# Mutational analysis of a minibinder against a DUF2147 domain-containing protein

The starting design was a helical minibinder of 87 residues, set against strands and adjoining loops of a DUF2147 domain-containing protein from Hyphomicrobiales. All structures and binding outcomes described here were computed, not measured in the laboratory.

Target sequence, possibly a single domain of the protein: MHRLAIFAVIAAFIMQATPSWAAGRDPWVGEYGINCPKAQCRIEITHTRGKNYHLRFVAADRMNAAKVLCKADIPMVRGRLEFTPSEQYDDGLSGSYKSDPLVWAIRTVVDGSIQFFVNNTKCGRFNMMGEYAPIGD

Starting binder sequence: QKIVDRSTEEVKFLIKAAAALAKNLYQKTGDAEKAFKKLFKWLNELKGQANDENKKLIEKVIKFVEEHKGEDPEDVFDKVMEFAQEQ

Folding the sequences together gives this model.
């Protein structure tokens, strides 16, 4: 009776993937898509630390998502965005990118879409400004 | 940061954001009247809080919208963004 491995079941039980509720609790974190000419475009938002986030824009080949045509990486800070007296955003992302002193992301609560505001700077030929819809798993 | 303290480039950003939000509202509702009402409301609020120099910029944008609002709404919102940047 010296070789019974009785405890293997407990270890397998812990090997379950991270519950979706733990991974999906940050409403900002995820991937979001937009129609763009002759390509597939998306933004990827990740949480860095505290109020710091990272937004990555990717334009990829329409037929091959692994073929990146252009990529832009934008550090962003979560907080209040001041627009007008009648339209304030208590929870948005802001940053800067190259010659643009302001870049905003605003989340629509109803459908989780992201309004991305970029003044002048393109990623290659791609205009990054627009409304991005959540990409499902 | 209060609008009165913002640079002209930051005010141009806010004008373009207003036009983009109005365009999105129009795309979602099909309601041009509502979209233009929102755009005029936001532009007038920005004007009311802007310094004298940026008030003049915003007034030029308001006049541009008034002159063009009879055109296709999506085209008008895009033209507003271009016009504001060119100022």
């Amino acid at each position: 009776m010296h070789r019974l491995a009785i405890f293997a079941v407990i270890a397998a039980f812990i090997m379950q993937a991270t519950p979706s509720w733990a991974a999906g609790r940050d409403p900002w974190v995820g991937e979001y898509g937009i129609n763009c000419p002759k390509a597939q475009c998306r933004i990827e938002i990740t949480h860095t630390r505290g109020k710091n986030y990272h937004l990555r824009f990717v334009a990829a080949d329409r037929m091959n998502a692994a073929k990146v045509l252009c990529k832009a990486d934008i550090p962003m800070v979560r907080g209040r965005l001041e627009f007008t007296p009648s339209e304030q955003y208590d929870d948005g992302l802001s940053g800067s990118y190259k010659s643009d002193p302001l870049v905003w992301a605003i989340r629509t609560v109803v459908d989780g879409s992201i309004q991305f505001f970029v003044n002048n700077t393109k990623c290659g030929r791609f205009n990054m400004m627009g409304e991005y819809a959540p990409i499902g798993d | 940061q209060k609008i009165v303290d913002r640079s002209t480039e930051e005010v141009k950003f806010l004008i373009k954001a207003a036009a983009a939000l109005a365009k999105n509202l129009y795309q979602k509702t099909g309601d041009a009247e509502k979209a233009f009402k929102k755009l005029f409301k936001w532009l007038n609020e920005l004007k009311g809080q802007a310094n004298d120099e940026n008030k003049k910029l915003i007034e030029k944008v308001i006049k541009f919208v008034e002159e063009h609002k009879g055109e296709d709404p999506e085209d008008v919102f895009d033209k507003v963004m271009e016009f504001a940047q060119e100022q």

Binder helix 1 laid Phe13, Leu14, Ala17, Ala18, Ala20 and Leu21 across a hydrophobic surface formed by target Phe83, Leu102, Trp104 and Phe117. From the same helix, Lys16 hydrogen-bonded to target Asn119, while Asn24 and Lys28 made polar contacts with target Glu131. Helix 2 presented Trp42, Glu45, Leu46 and Gln49 to the target segment from Phe83 to Glu87, and Gln85 of helix 4 rested against target Asn120.

Each step introduced mutations into the best binder so far, called the baseline.

## 1. Glu9Asp and Leu14Val

Glu9Asp with Leu14Val ranked worse than the starting design, which remained the baseline. Binder position 9 only grazed target Asn119 with either side chain. Binder Leu14 had lain against target Trp104, whereas the shorter Val14 met target Phe83 instead, and binder Glu10 lost target Leu102. Poorer coverage of the hydrophobic surface may explain the decline.

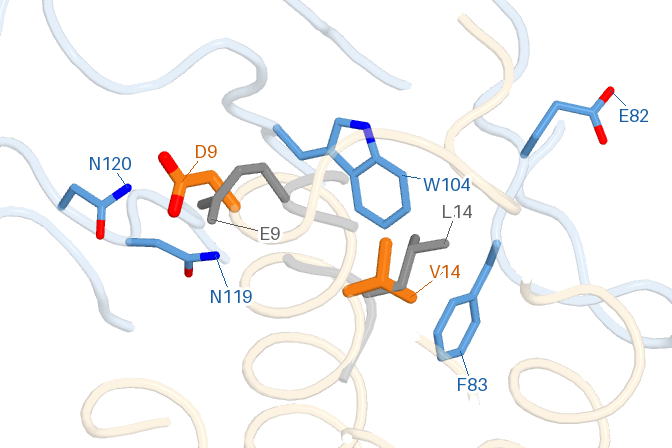
Leu14Val and Glu9Asp near target Phe83, Trp104 and Asn119, with old side chains in gray, new ones in orange and target residues in blue. Dashes in these pictures mark polar contacts in a single prediction; the text follows the consensus of the predictions, so the two can differ.

## 2. Ile3Leu and Glu45Arg

Ile3Leu and Glu45Arg were predicted to be severely damaging and were discarded. The mutant could not be placed reliably on the target. Binder Ile3, in a loop, had been peripheral, but Glu45 had hydrogen-bonded to target Thr84 and Ser86, including the Ser86 backbone. Arginine cannot accept hydrogen bonds as a carboxylate does, making it the likelier cause.

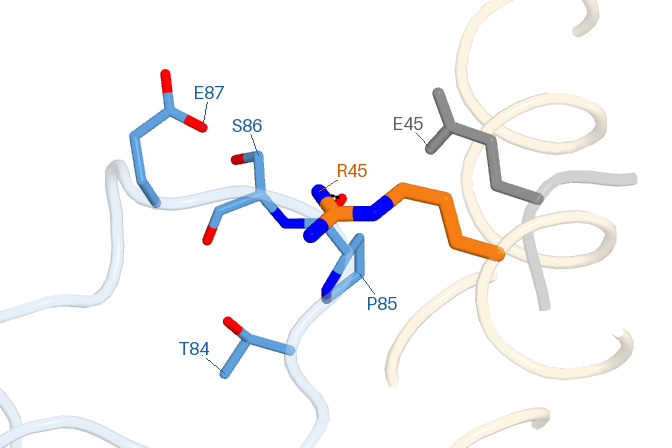
Glu45Arg with target Thr84, Pro85, Ser86 and Glu87.

## 3. Asn24His and Met81Tyr

Predicted affinity decreased sharply with Asn24His and Met81Tyr, and the baseline stood. Binder His24 hydrogen-bonded to target Gln115, replacing the bond from Asn24 to target Glu131, while position 81 in helix 4 stayed marginal. Binder Glu10 and Ala20 lost target Leu102 and Phe117, respectively, suggesting that the bulkier residues unsettled helix 1.

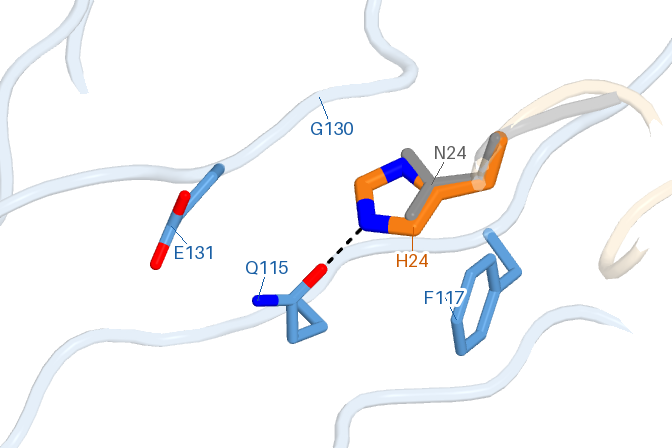
Asn24His near target Gln115, Phe117 and Glu131, with the old binder superimposed on the new pose.

## 4. Ala17Trp and Lys41Phe

Ala17Trp and Lys41Phe were predicted to be tolerated, ranking about level with the baseline, and were not retained. Binder Ala17 had touched only target Phe117. The indole also reached target Phe83, Tyr89, Trp104, Ile106 and Gln115 and hydrogen-bonded to Tyr89, while binder position 41 stayed at the rim. Binder Leu21 lost target Phe117, so the new packing may partly have displaced existing packing.

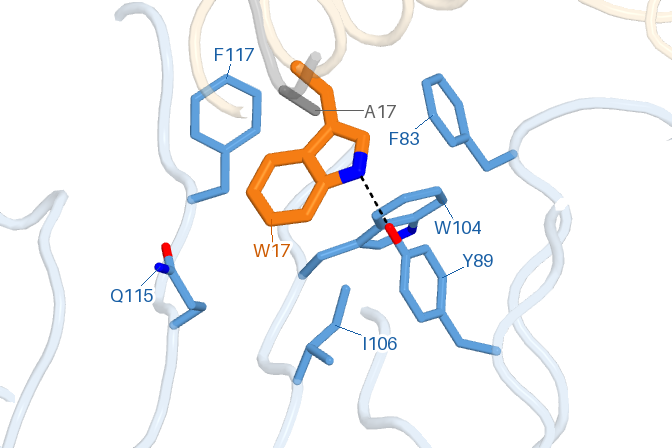
Ala17Trp among target Phe83, Tyr89, Trp104, Ile106, Gln115 and Phe117.

## 5. Glu9His and Phe13Met

The Glu9His and Phe13Met variant was expected to be a weaker binder and was dropped. Binder His9 gained contact with target Pro101. Binder Met13 kept target Leu102 and Asn119 but lacked the contacts that phenylalanine had made with target Trp104 and Phe117. A flexible thioether probably matched these aromatic neighbours less well than a flat ring.

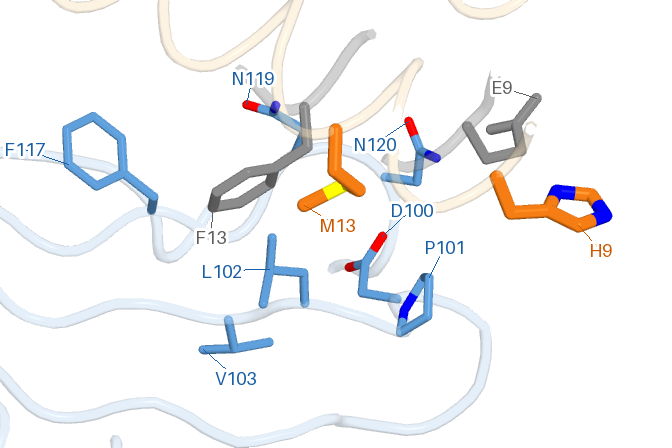
Phe13Met and Glu9His near target Pro101, Leu102, Phe117 and Asn119.

## 6. Glu10Gln and Leu21Trp

Glu10Gln with Leu21Trp ranked far worse, leaving the baseline unchanged. No dependable bound arrangement emerged. Binder Glu10 had rested on target Leu102, and binder Leu21 on target Phe83 and Phe117. An indole may have been too large for the space beside those rings, although an effect of the lost charge could not be excluded.

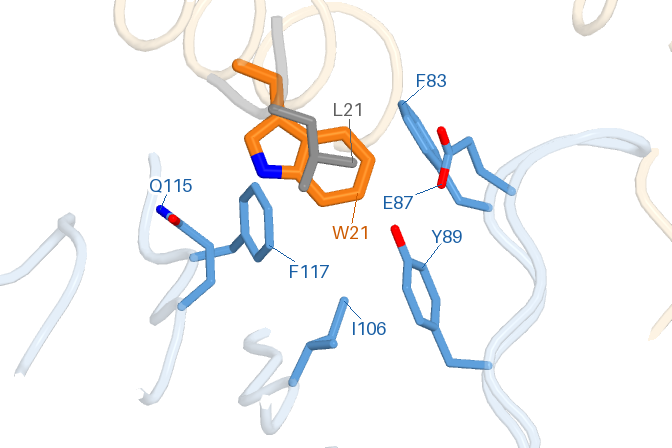
Leu21Trp with target Phe83, Tyr89, Ile106 and Phe117.

## 7. Leu46Phe and Gln49Met

Together, Leu46Phe and Gln49Met were predicted to diminish binding, and neither was kept. In binder helix 2, Phe46 retained target Thr84 and added Phe83, while Met49 lay against target Pro85 as glutamine had. Further contacts appeared, including a salt bridge from binder Lys38 to target Glu87. The contacts therefore did not explain the decline.

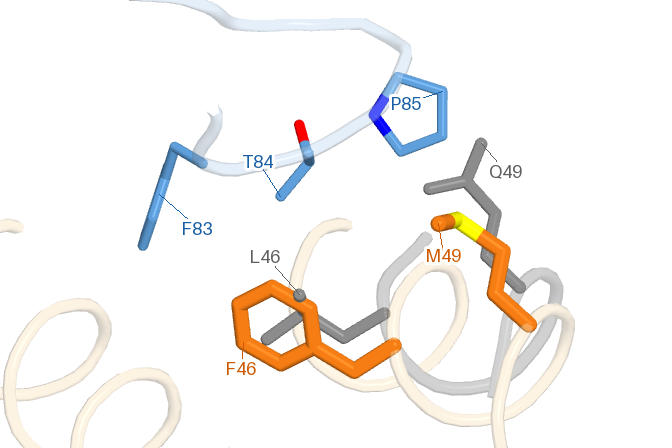
Leu46Phe and Gln49Met beside target Phe83, Thr84 and Pro85.

## 8. Ala17Leu and Glu45Met

Ala17Leu and Glu45Met produced a large decrease in predicted affinity and were rejected. The binder's placement was uncertain. Methionine could not reproduce the hydrogen bonds from binder Glu45 to target Thr84 and Ser86, a plausible cause. Binder Leu17 may also have contributed, though probably not through size alone, since tryptophan had been accommodated there.

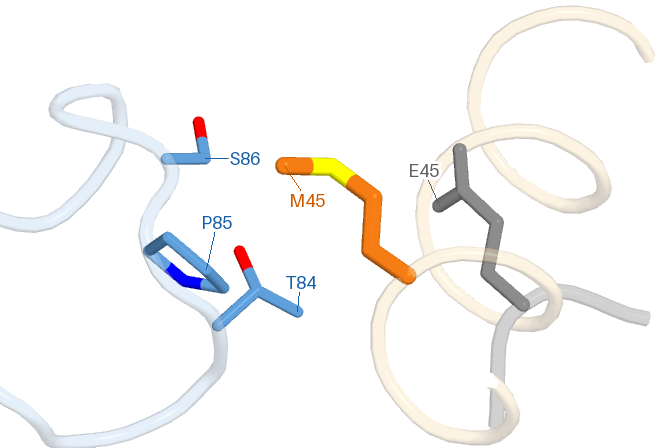
Glu45Met with target Thr84, Pro85 and Ser86.

## 9. Lys16Arg and Ala20Val

Lys16Arg and Ala20Val were predicted to boost binding, and both entered the baseline. Binder Arg16 kept the hydrogen bond to the backbone of target Asn119, lost that to its side chain, and reached target Met129. Binder Val20 extended the alanine's contact with target Phe117 to Gln115 and Met129. Modest enlargement apparently filled space along helix 1, although the two contributions could not be separated.

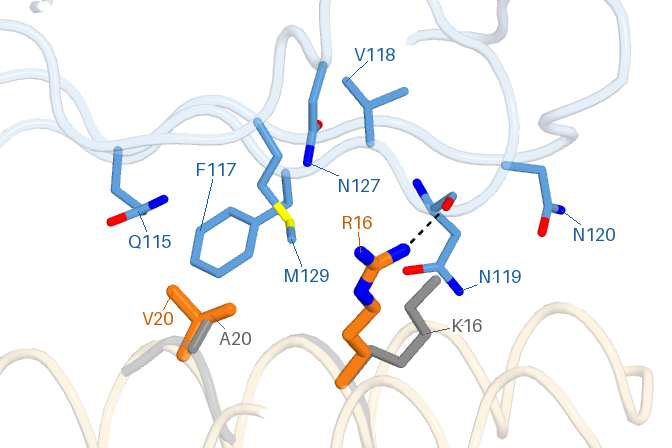
Lys16Arg and Ala20Val near target Gln115, Phe117, Asn119 and Met129.

## 10. Phe36Tyr and Trp42Phe

Phe36Tyr with Trp42Phe ranked better and became the new baseline. Binder position 36 had no persistent target contact before or after, and Phe42 met target Phe83, Thr84 and Glu87 just as tryptophan had. Among other shifts, binder Leu14 gained target Phe83 as binder Ala18 lost it, and binder Arg16 exchanged target Met129 for a side-chain hydrogen bond to Asn119. The binder may have settled differently, but no clear cause emerged.

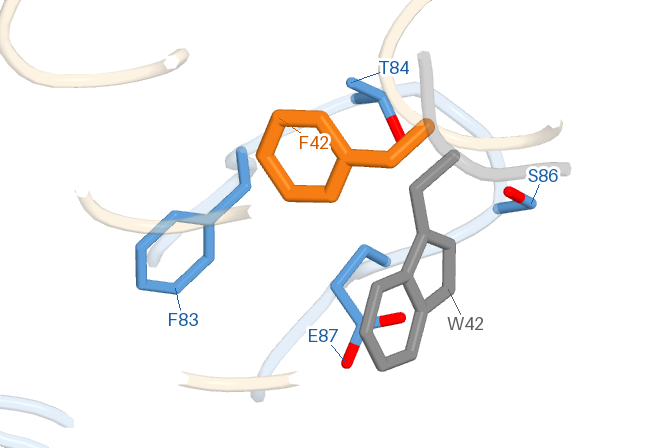
Trp42Phe beside target Phe83, Thr84, Ser86 and Glu87.

## 11. Leu14Phe and Ala17Leu

The Leu14Phe and Ala17Leu variant was expected to be a much weaker binder and was set aside. Binder Phe14 kept target Phe83 and Trp104, and binder Leu17 added Trp104 to its target partners Phe83 and Phe117. However, binder Glu9, Glu10 and Leu21 lost target Asn120, Pro101 and Phe117, respectively. Enlarging two residues one turn apart may have crowded the centre of helix 1 and loosened its flanks.

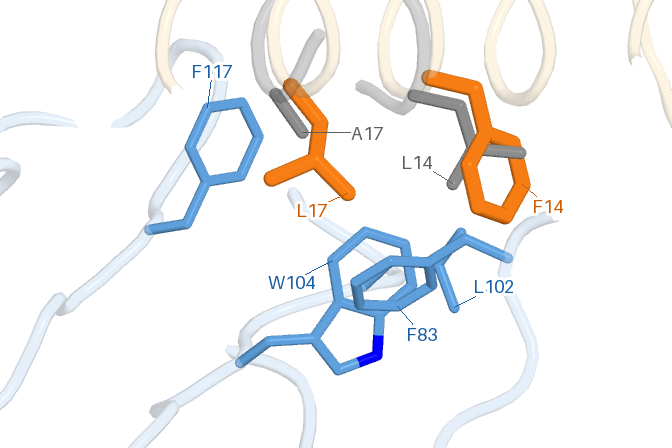
Ala17Leu and Leu14Phe near target Phe83, Leu102, Trp104 and Phe117.

## 12. Lys12Glu and Phe42Asn

Lys12Glu and Phe42Asn were predicted to be strongly damaging, so the baseline stood. Binder position 12 scarcely reached target Asn119 with either charge. Binder Asn42 hydrogen-bonded to target Thr84 and Glu87 but no longer packed against Glu87, and binder Val20 lost target Met129. The new bonds probably could not replace a buried aromatic ring, although the charge reversal may also have mattered.

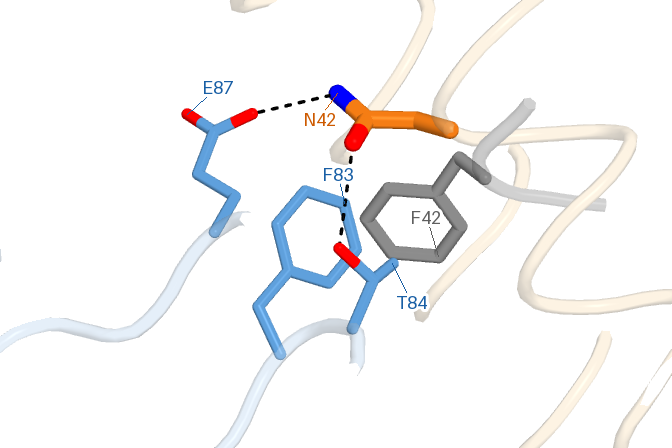
Phe42Asn beside target Phe83, Thr84 and Glu87.

## 13. Phe13Met and Gln49Glu

Predicted affinity decreased with Phe13Met and Gln49Glu, and neither was carried forward. Binder position 49 stayed against target Pro85. Binder Met13 held target Trp104 and Asn119 but lost Leu102 and Phe117. As in step 5, methionine covered only part of the phenylalanine's site, which supported a preference for the ring.

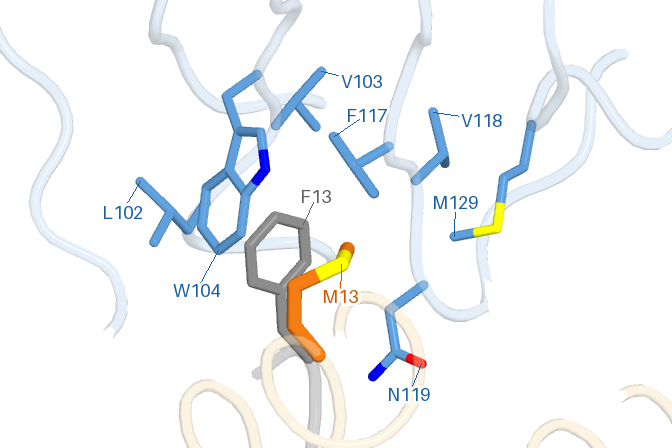
Phe13Met among target Leu102, Trp104, Phe117 and Asn119.

## 14. Ala18Leu and Phe42Trp

Ala18Leu and Phe42Trp were predicted to be advantageous and joined the baseline, restoring the original residue at position 42. Binder Ala18 had lacked a lasting contact in the preceding baseline, whereas Leu18 reached target Thr84. Binder Trp42 kept target Thr84 and Glu87 but left Phe83, which binder Leu21 now contacted. Leucine plausibly filled a gap beside the threonine, but it was not tested without the tryptophan.

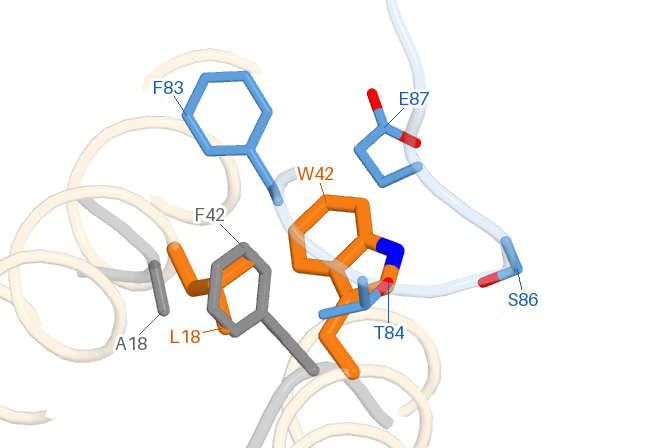
Phe42Trp and Ala18Leu near target Phe83, Thr84, Ser86 and Glu87.

## 15. Lys41Gln and Glu45Ile

Lys41Gln with Glu45Ile ranked far worse and was not adopted. Binder position 41 gave up only a glancing contact with target Ser86. Binder Ile45 still touched target Pro85, but the hydrogen bonds and packing with target Thr84 and Ser86 disappeared, and binder Trp42 also lost Thr84. This suggested that these hydroxyl-bearing target residues needed a polar partner.

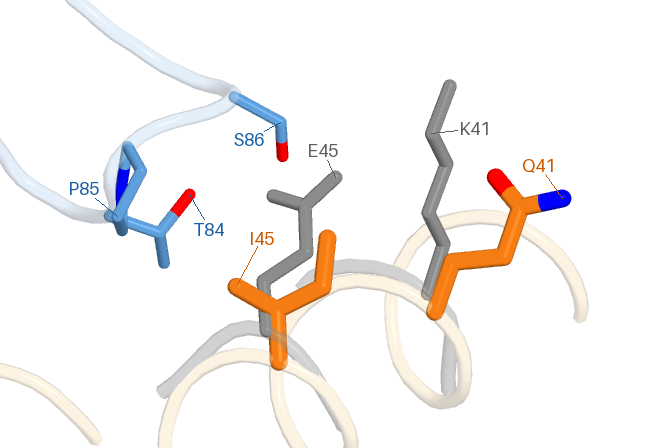
Glu45Ile and Lys41Gln beside target Thr84, Pro85 and Ser86.

## 16. Phe13Tyr and Leu18Asn

Phe13Tyr and Leu18Asn were predicted to diminish binding greatly and were discarded. The modelled complex was too uncertain for contacts to be assigned. The added hydroxyl at binder position 13 may have fitted poorly among target Leu102, Trp104 and Phe117. Asparagine, which is polar and a poor helix former, may equally have undone the packing of binder Leu18 against target Thr84.

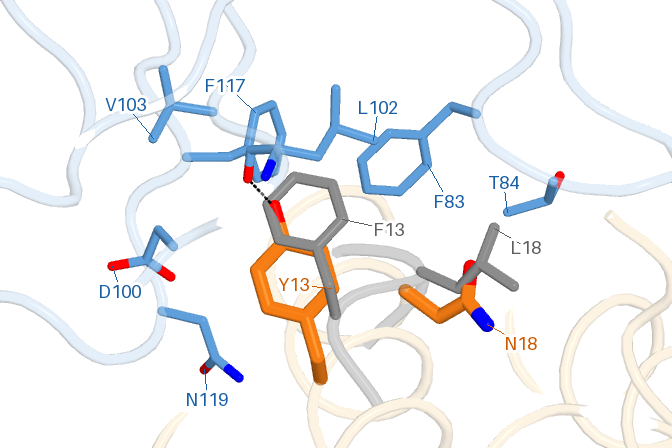
Phe13Tyr and Leu18Asn with target Phe83, Thr84, Leu102, Phe117 and Asn119.

## 17. Glu9Leu and Gln85Met

Predicted affinity was essentially unchanged by Glu9Leu and Gln85Met, and the baseline was retained. Binder Leu9 and Glu10 gained target Pro101. Binder Met85 lay against target Asn119 and Asn120 but lacked the glutamine's hydrogen bond to Asn120. Added nonpolar contact at this edge may simply have offset the lost bond.

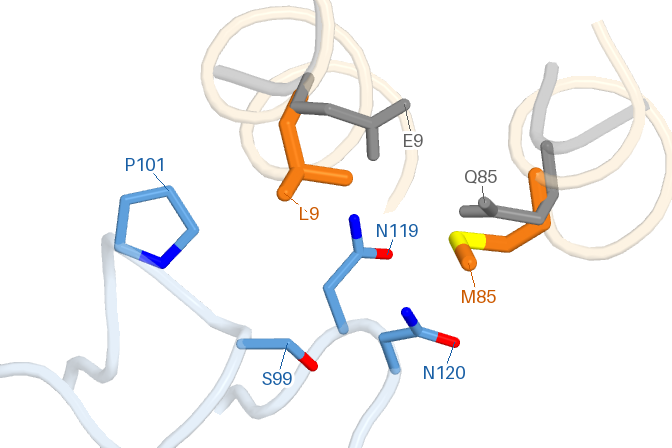
Gln85Met and Glu9Leu near target Pro101, Asn119 and Asn120.

## Final design and target preferences

The best design was the baseline established in step 14, carrying Lys16Arg, Ala18Leu, Ala20Val and Phe36Tyr. It ranked far better than the starting design, and its interface was predicted with confidence.

Final binder sequence: QKIVDRSTEEVKFLIRALAVLAKNLYQKTGDAEKAYKKLFKWLNELKGQANDENKKLIEKVIKFVEEHKGEDPEDVFDKVMEFAQEQ

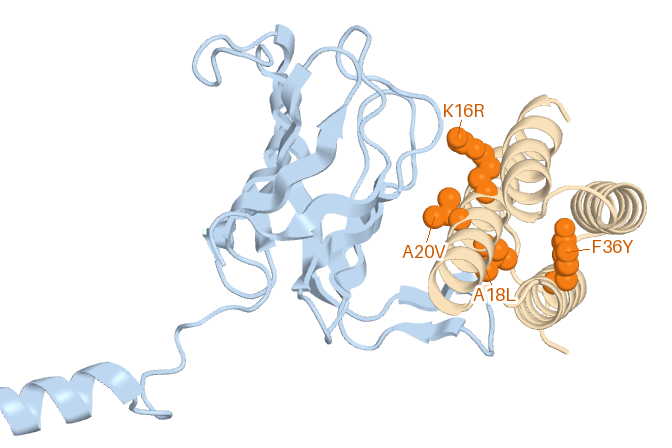
The final complex, with the target in pale blue, the binder in pale orange and side chains that differ from the start as orange spheres.

The predictions favored a closely fitted hydrophobic face on helix 1, with binder Phe13, Leu14, Ala17 and Leu21 covering target Phe83, Leu102, Trp104 and Phe117. Moderately larger aliphatic residues at binder positions 18 and 20 accompanied gains, reaching target Thr84 and Gln115, as did an arginine at position 16 that hydrogen-bonded to target Asn119. On binder helix 2, the predictions favored an aromatic residue at position 42 and a glutamate at position 45 to pair with target Thr84 and Ser86. Binder positions 9, 41 and 85 appeared more permissive.

The clearest change to avoid was replacement of binder Glu45, since every variant lacking it ranked far worse. Also disfavored were variants that replaced Phe13 or Leu14, placed leucine at position 17 or tryptophan at 21, or introduced asparagine at 18 or 42. Because mutations came in pairs, these individual assignments remain inferences. Overall, the predictions favored filling small gaps while preserving the aromatic packing and the glutamate's hydrogen bonds, and additional contacts alone did not ensure a better rank.